Design review of a minibinder against a universal stress protein

The target was a universal stress protein from Burkholderiaceae.

Target sequence: MRSVLLAYDGSDSARLAATFAIEMTGRYNAHLHVLCVAAERDLGLEMDTQSLVDQEMTHCEDVLAGLDLGTIENATAGVAVGNAAEEIIRYAREYDIDHIVVGHRGHGLLDRWMIGSVARHVVAFAPCAVTVVRDPPPDEAGGSVNLVEAGK

Starting binder: MEEEVEMYLFKVEGEGRFLFIIPNPDEEDKEEDLQEAEDQKEMAEENPGYYLLFFPFNEDEEDLSEEEKEEVEEMVDEVFEKVEEILAQ

Folding the sequences together gives this model.
Amino acid sequence: MRSVLLAYDGSDSARLAATFAIEMTGRYNAHLHVLCVAAERDLGLEMDTQSLVDQEMTHCEDVLAGLDLGTIENATAGVAVGNAAEEIIRYAREYDIDHIVVGHRGHGLLDRWMIGSVARHVVAFAPCAVTVVRDPPPDEAGGSVNLVEAGK
Amino acid sequence: MEEEVEMYLFKVEGEGRFLFIIPNPDEEDKEEDLQEAEDQKEMAEENPGYYLLFFPFNEDEEDLSEEEKEEVEEMVDEVFEKVEEILAQ
Repeated sequence: MRSVLLAYDGSDSARLAATFAIEMTGRYNAHLHVLCVAAERDLGLEMDTQSLVDQEMTHCEDVLAGLDLGTIENATAGVAVGNAAEEIIRYAREYDIDHIVVGHRGHGLLDRWMIGSVARHVVAFAPCAVTVVRDPPPDEAGGSVNLVEAGK
Repeated sequence: MEEEVEMYLFKVEGEGRFLFIIPNPDEEDKEEDLQEAEDQKEMAEENPGYYLLFFPFNEDEEDLSEEEKEEVEEMVDEVFEKVEEILAQ
């Protein structure tokens, strides 16, 4: 493993993903790539879409500036504009990423168990292995489940 | 078209949980994938949280027809539904 891509938006799940990606990078002595995607959004007709993109890019720059990479010496950080999942996959192909790390994204606490659409799309179409990192479930029930894979 | 997904649940002692998913396993790739999963399981034991390791569902998205892309997305959605059931327990 030579290159790790962290998709990072500063969310709580992304911070957990960053911790895992930093440890993975250190364990394999890899190069860490950090990508923040400034989402293109069509929030309304006749709106100043360039101003909205500029705000998203500034948010990404702030988020990346606040990320503590600890002892990682070989890191690259960048901002891309576009659809988050598509930009993550495109980056992974362009830079021959060996492993992608993403956070679980929900819609607040009510949706904590749901995997966000970005993670699903990245898992479906990424050219390499993907680790999705999420918070533990809110309850404390500890149990084991044997899940048997079933074909079609 | 026939699709297979193998899911391996590793109950991590302590506070971590690690789930390992191999879509469409190949005997040769499976051995290497299992070795990588063991390394990540060790990292998961050091850090609180839940970790879902997915090996690639396909390596060449550009070669897939629209029907094949839809089939991959459906398979991924089914896998995530099962994962969410496990994590909700």

All structures and binding effects described here were computed, not measured.

1. Introduced into the starting binder, p.Glu3Arg/p.Glu61Phe produced no net change in predicted binding and was set aside. In a binder loop, Glu61 had formed a salt bridge with target Arg93 and rested against Phe125. Phenylalanine lay against both and reached target Ile89, so added nonpolar contact may have offset the lost charge pair. Binder position 3 had no lasting contact in either form.

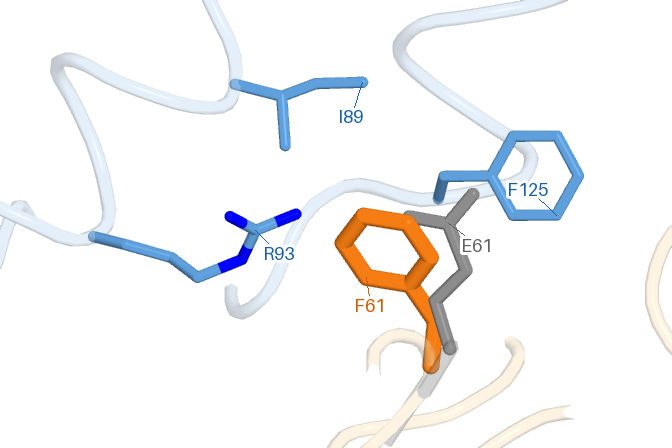
The p.Glu61Phe swap, with the old side chain gray, the new one orange, and target Ile89, Arg93 and Phe125 blue. These views use one predicted model apiece and draw its polar contacts as dashes; the text follows the consensus of the predictions, so the two can differ.

2. The binder was changed by p.Met1Leu/p.Asp39Glu/p.Met43Ile, and the predicted outcome for binding was no change. In its first helix, Glu39 preserved the hydrogen bond to target Tyr28. Binder Ile43 covered target Phe20, Met24 and Arg27 as methionine had, adding Glu23, while binder position 1 stayed out of the interface. Similar side chains apparently did similar work, and none was kept.

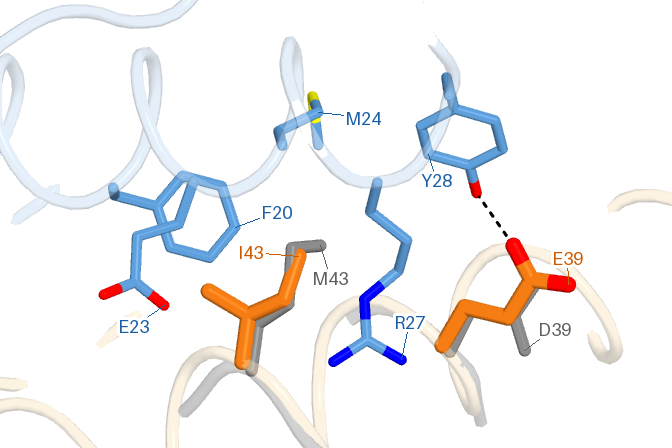
The p.Met43Ile/p.Asp39Glu swaps beside target Phe20, Glu23, Met24, Arg27 and Tyr28.

3. For p.Glu73Asn/p.Gln89Trp, predicted binding stayed put. Asn73, in the binder's second helix, leaned on target Phe125 just as glutamate had. At the binder's C-terminus, Gln89 had only grazed target Val145, whereas tryptophan settled against Pro137. A contact at a potentially mobile chain end may have been worth little, and the starting binder was retained.

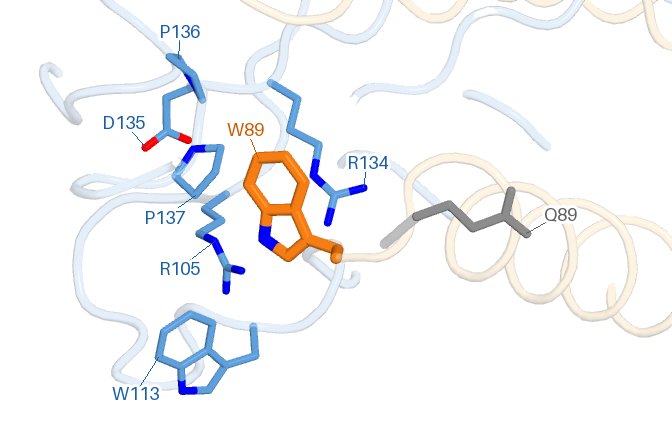
The p.Gln89Trp swap near target Trp113, Arg134 and Pro137, with the old binder overlaid on the new pose.

4. When the binder took on p.Tyr51His/p.Phe54Gln, its predicted engagement with the target was impaired, and the pair was dropped. Both positions lay in the binder's third strand, which paired with a target strand. His51 still met target Phe20 and Val133. Binder Gln54 kept the backbone hydrogen bond to target Val130 and contact with Val123, but lost Val132. A polar amide probably suited these valines less than a phenyl ring did, although neither swap was tested alone.

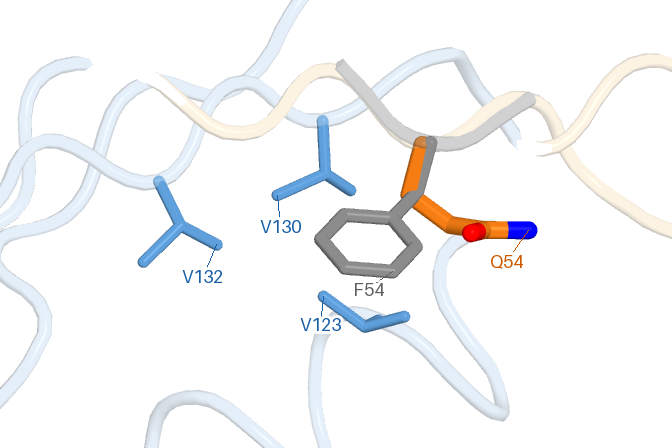
The p.Phe54Gln swap beside target Val123, Val130 and Val132.

5. With p.Asn47Tyr/p.Asp77Gln in place, modelled binding stayed level. Tyr47, in a binder loop, retained the hydrogen bond to target Glu23 and added packing there and on Thr19. In the binder's second helix, Gln77 replaced a salt bridge to target Arg120 with a hydrogen bond and packing. Binder Glu73 took over the charge pairing, which may have compensated. Neither swap was carried forward.

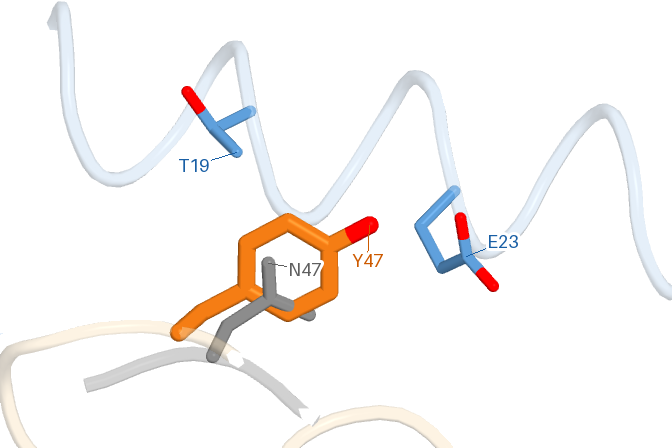
The p.Asn47Tyr swap next to target Thr19 and Glu23.

6. With p.Leu64Ile/p.Val72Thr/p.Glu73Tyr, the binder's predicted hold on the target was unchanged. Its loop residue 64 went from brushing target Phe125 to resting on it, and its Thr72 kept valine's contacts with target Ala124 and Phe125. Binder Tyr73 spread beyond Phe125 to target Arg120, His121 and Ala124, hydrogen bonding to the histidine. Losses elsewhere, including binder Phe80 against target Arg120, may have cancelled these gains, and the swaps were left behind.

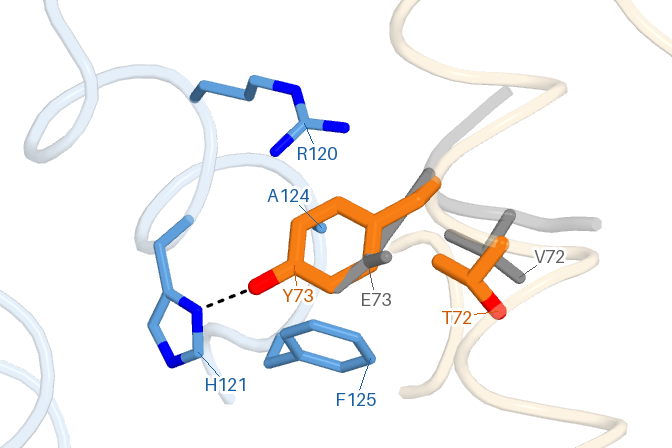
The p.Glu73Tyr/p.Val72Thr swaps with target Arg120, His121, Ala124 and Phe125.

7. Introduced into the best design so far, still the starting binder, p.Lys11Glu/p.Glu73Asp made no net difference to computed binding and was not kept. Position 11, in the binder's first strand, had no stable target partner with either charge. The shorter Asp73 still reached target Phe125, suggesting that this contact did not need glutamate's length.

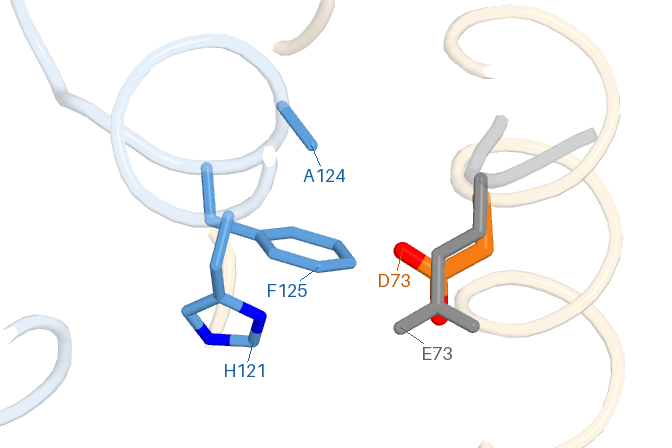
The p.Glu73Asp swap near target His121, Ala124 and Phe125.

8. The binder received p.Met43Val/p.Leu52Val, and the predicted outcome was an improvement in binding. Its Val43 kept methionine's contacts with target Phe20, Met24 and Arg27 and added Glu23. Nearby, binder Glu46 gained a salt bridge to Arg27, and binder Asp39 packed against target Tyr28. In the binder's third strand, Val52 retained backbone pairing with target Val132 but gave up leucine's packing there. The smaller side chains may have let the helix seat better, though their shares could not be separated. This became the best design so far.

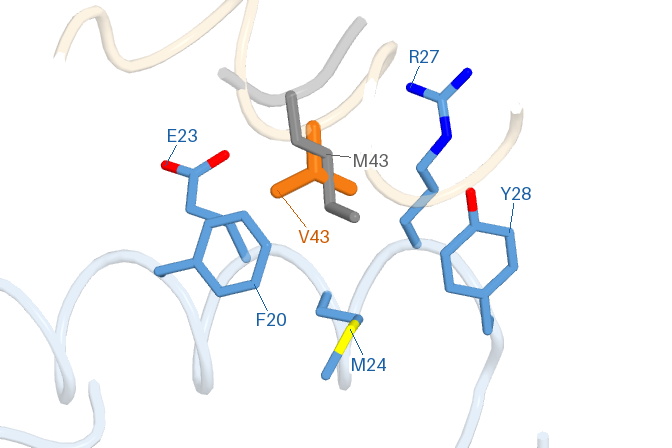
The p.Met43Val swap among target Phe20, Glu23, Met24, Arg27 and Tyr28.

9. For p.Tyr51Ile/p.Pro56Trp, predicted binding went down. Binder Ile51 still touched target Phe20 and Thr131 but no longer reached Val133. In the following binder loop, Pro56 had sat against target Cys128 and Ala129, whereas tryptophan merely skimmed Val123, and the binder shifted. Either losing the aromatic ring or replacing a compact, rigid proline could have been responsible. Both swaps were discarded.

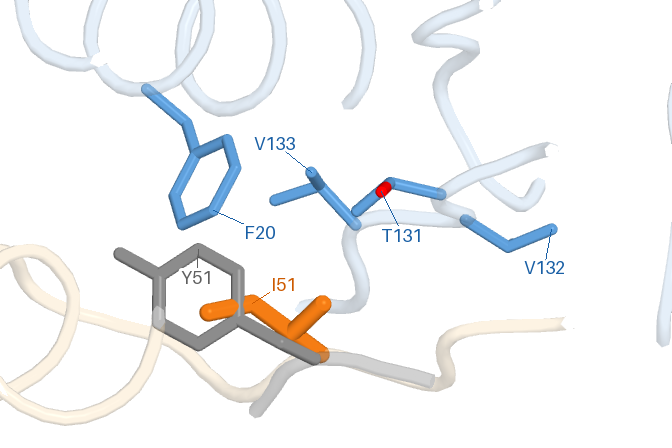
The p.Tyr51Ile swap beside target Phe20, Thr131, Val132 and Val133.

10. Once the binder took on p.Glu36Tyr/p.Asp39Arg/p.Phe54Asp, its modelled engagement was impaired, and the design was dropped. In its first helix, Tyr36 kept the hydrogen bond to target His99 and added packing there and on target Met1, while binder Arg39 nearly lost touch with target Tyr28. Binder Asp54 kept its backbone bond but lost target Val132. The pose moved, and binder Glu46 lost its salt bridge. Placing a carboxylate against nonpolar valines was a plausible cause, since burying an unpaired charge is costly.

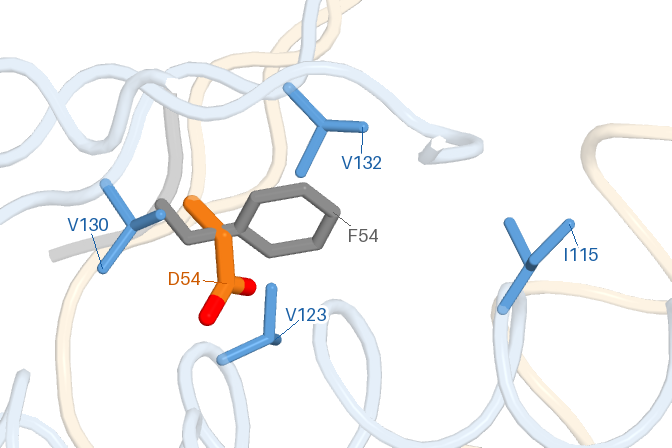
The p.Phe54Asp swap with target Ile115, Val123, Val130 and Val132.

11. With p.Glu36Tyr/p.Asp39Arg/p.Gln40Val in place, predicted binding rose, and all three swaps were carried forward. Binder Tyr36 again lay against target Met1 and His99, keeping the hydrogen bond. Binder Arg39 maintained packing on target Tyr28 and added a hydrogen bond through its backbone. Binder Val40 gave up glutamine's hydrogen bonds to target His99 and Thr131, resting on Phe20 and His99, so a nonpolar fit apparently served well here. Because the first two swaps also appeared in design 10, that loss more likely came from Asp54, although Val40 may have supplied the gain here.

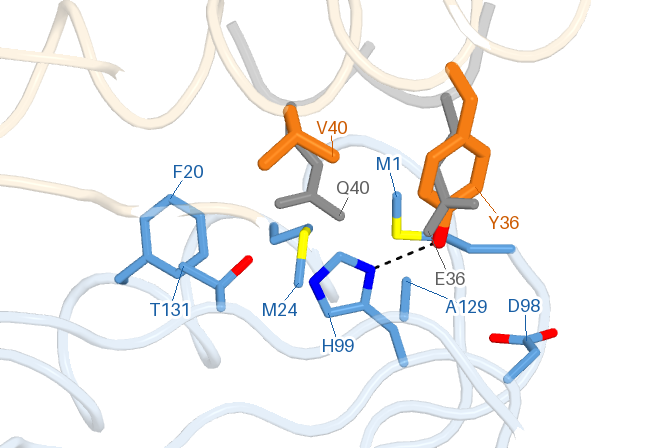
The p.Gln40Val/p.Glu36Tyr swaps near target Met1, Phe20, Met24, His99 and Thr131.

12. With p.Tyr50Arg/p.Glu59Gln, the binder's computed hold was unchanged, and the pair was not adopted. In its third strand, Arg50 kept the backbone bond to target Arg134 and contact with Pro137, but lost tyrosine's packing on Trp113 and Pro136. Binder loop position 59 only grazed the target in either form. Backbone pairing may have mattered more than the ring at position 50.

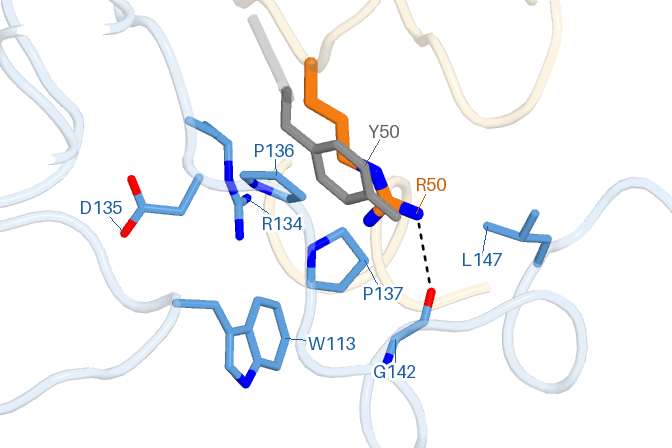
The p.Tyr50Arg swap alongside target Trp113, Arg134, Pro136 and Pro137.

13. Introduced into the best design so far, p.Arg17Ala/p.Val76Leu/p.Leu87Arg produced a loss in predicted binding and was rejected. Ala17, in the binder's second strand, forfeited a salt bridge to target Glu140. In its second helix, Leu76 reached target Val123 as well as Ala124. Binder position 87 left target Trp113 for Pro137 and a hydrogen bond to the Asp135 backbone, bringing its new positive charge close to target Arg134. Repulsion, the missing bridge or crowding by leucine could each have contributed.

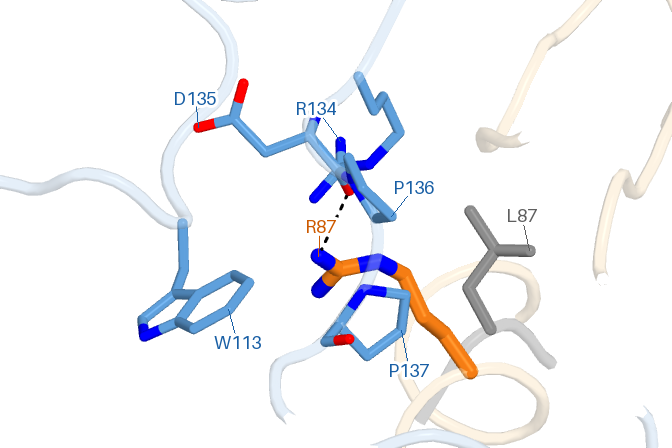
The p.Leu87Arg swap near target Trp113, Arg134, Asp135 and Pro137.

14. The binder was changed by p.Val43Met/p.Val52Leu, and the predicted result was a decline in binding, so both valines stayed. Binder Met43 added target Tyr28 to its contacts, and binder Leu52 regained packing on target Val132. However, binder Arg39 lost Tyr28, and binder Val40 lost target His99. This reversal of design 8 supported the idea that longer side chains here made contacts at their neighbours' expense.

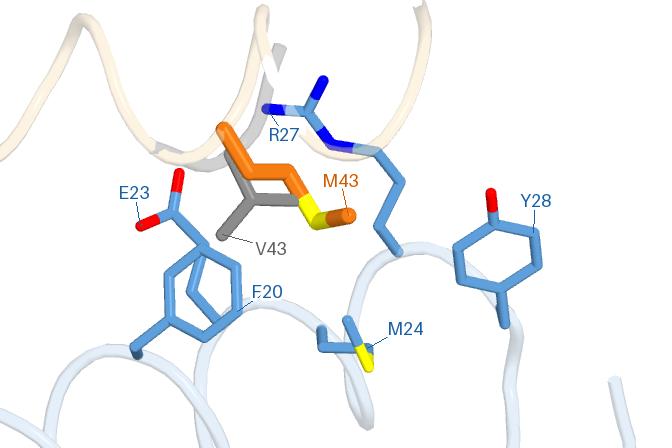
The p.Val43Met swap among target Phe20, Glu23, Met24, Arg27 and Tyr28.

15. For p.Glu3Leu/p.Phe55Leu, predicted binding went up, and both loop swaps were kept. Binder position 3 had no lasting contact before or after, and its Leu55 only brushed target Ala129, where phenylalanine had made no stable contact. The pose shifted, bringing binder Tyr36 onto target Ala129 and binder Val76 onto target Arg120. The swapped residues' own contacts did not explain the gain.

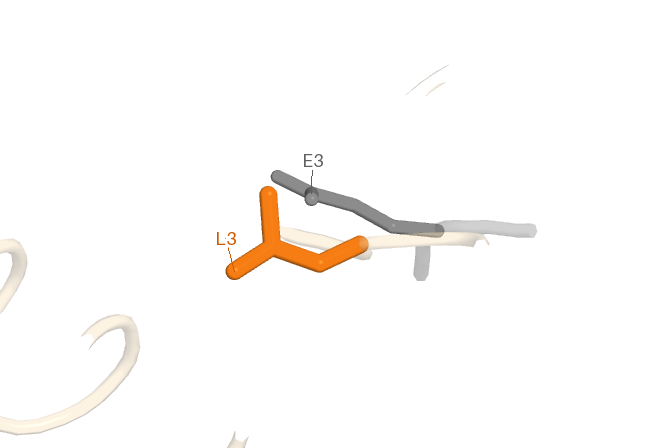
The p.Glu3Leu swap, with no target residue near enough to be shown.

16. When the binder took on p.Arg39Glu/p.Leu53Asp/p.Pro56Phe, its predicted engagement was severely impaired, and the design was discarded. Its Glu39 preserved arginine's contacts with target Tyr28. Binder Leu53 had lightly touched the target strand, whereas aspartate pressed against target Thr131 and hydrogen bonded to it. Binder Phe56 abandoned proline's seat on target Pro127 and Cys128 for Ala124. The pose moved, and binder Val76 and Phe80 both lost target Arg120. Partial burial of the new charge, disruption of the loop, or both probably outweighed the added bonds.

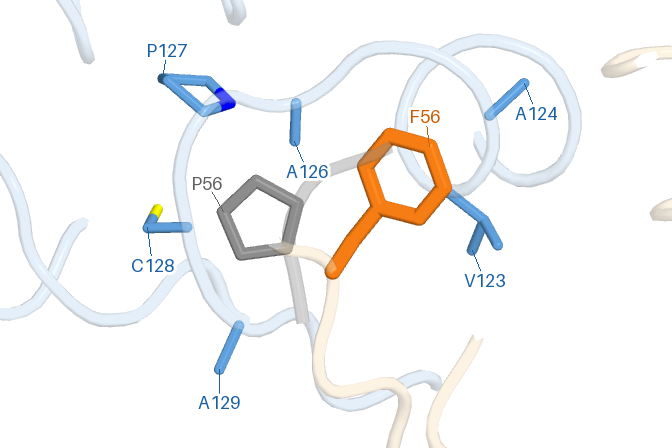
The p.Pro56Phe swap beside target Ala124, Pro127, Cys128 and Ala129.

17. With p.Arg17Glu/p.Phe57Ser/p.Glu61Leu in place, modelled binding fell. Binder position 17 had no persistent contact in either model. In the loop after the binder's third strand, Ser57 lost phenylalanine's packing on target Val123, and Leu61 kept target Phe125 but lost the salt bridge to Arg93. The binder shifted, and its Glu62 picked up that bridge. Since design 1 had tolerated losing Glu61, removal of the Phe57 ring seemed the likelier cause, though it was not isolated. None of these swaps was kept.

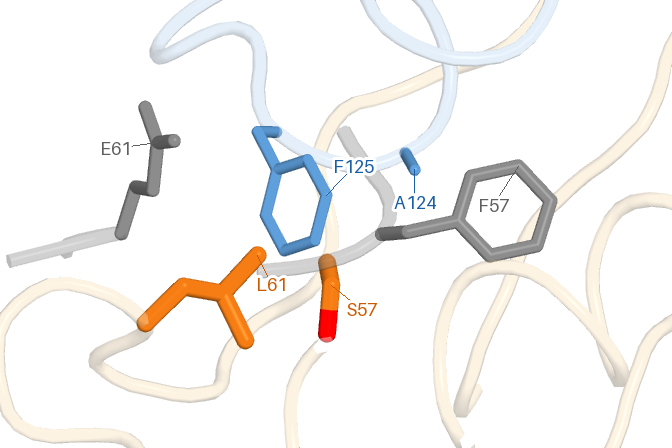
The p.Glu61Leu/p.Phe57Ser swaps near target Ala124 and Phe125, with the old binder overlaid on the new pose.

The best design overall was design 15, carrying p.Glu3Leu/p.Glu36Tyr/p.Asp39Arg/p.Gln40Val/p.Met43Val/p.Leu52Val/p.Phe55Leu. It was predicted to bind far better than the starting binder, and its interface was modelled with confidence.

Final binder: MELEVEMYLFKVEGEGRFLFIIPNPDEEDKEEDLQYAERVKEVAEENPGYYVLFLPFNEDEEDLSEEEKEEVEEMVDEVFEKVEEILAQ

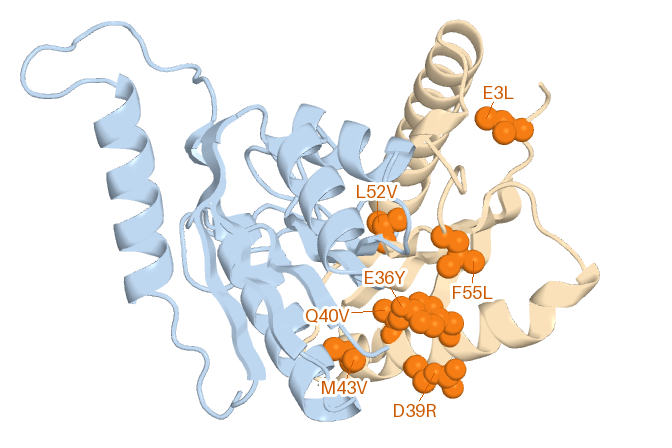
The final complex, with the target pale blue, the binder pale orange and side chains that differ from the start as orange spheres.

The predictions favored a binder strand whose positions 50, 52 and 54 paired with the backbone of target Arg134, Val132 and Val130. Around it, they favored aromatic Tyr51 against target Phe20 and Val133, nonpolar Phe54 and Phe57 against target Val123, and compact Pro56 against target Pro127 and Cys128. In the binder's first helix, the preferred combination was small valines at 40 and 43 over target Phe20 and Met24, Tyr36 on target His99, and acidic residues at 42 and 46 facing target Arg27, together with valine at strand position 52. Nonpolar binder residues 64, 72, 76 and 80 covered the target helix from Arg120 to Phe125, flanked by salt bridges that appeared replaceable. Binder positions 50 and 73 tolerated other side chains.

The predictions disfavored designs with polar or charged residues at binder positions 53, 54 or 57, smaller side chains at 51, bulky aromatics at 56, the longer Met43 and Leu52 pair, or a positive charge at 87 beside target Arg134. Each of these preferences was inferred from swaps made in combination.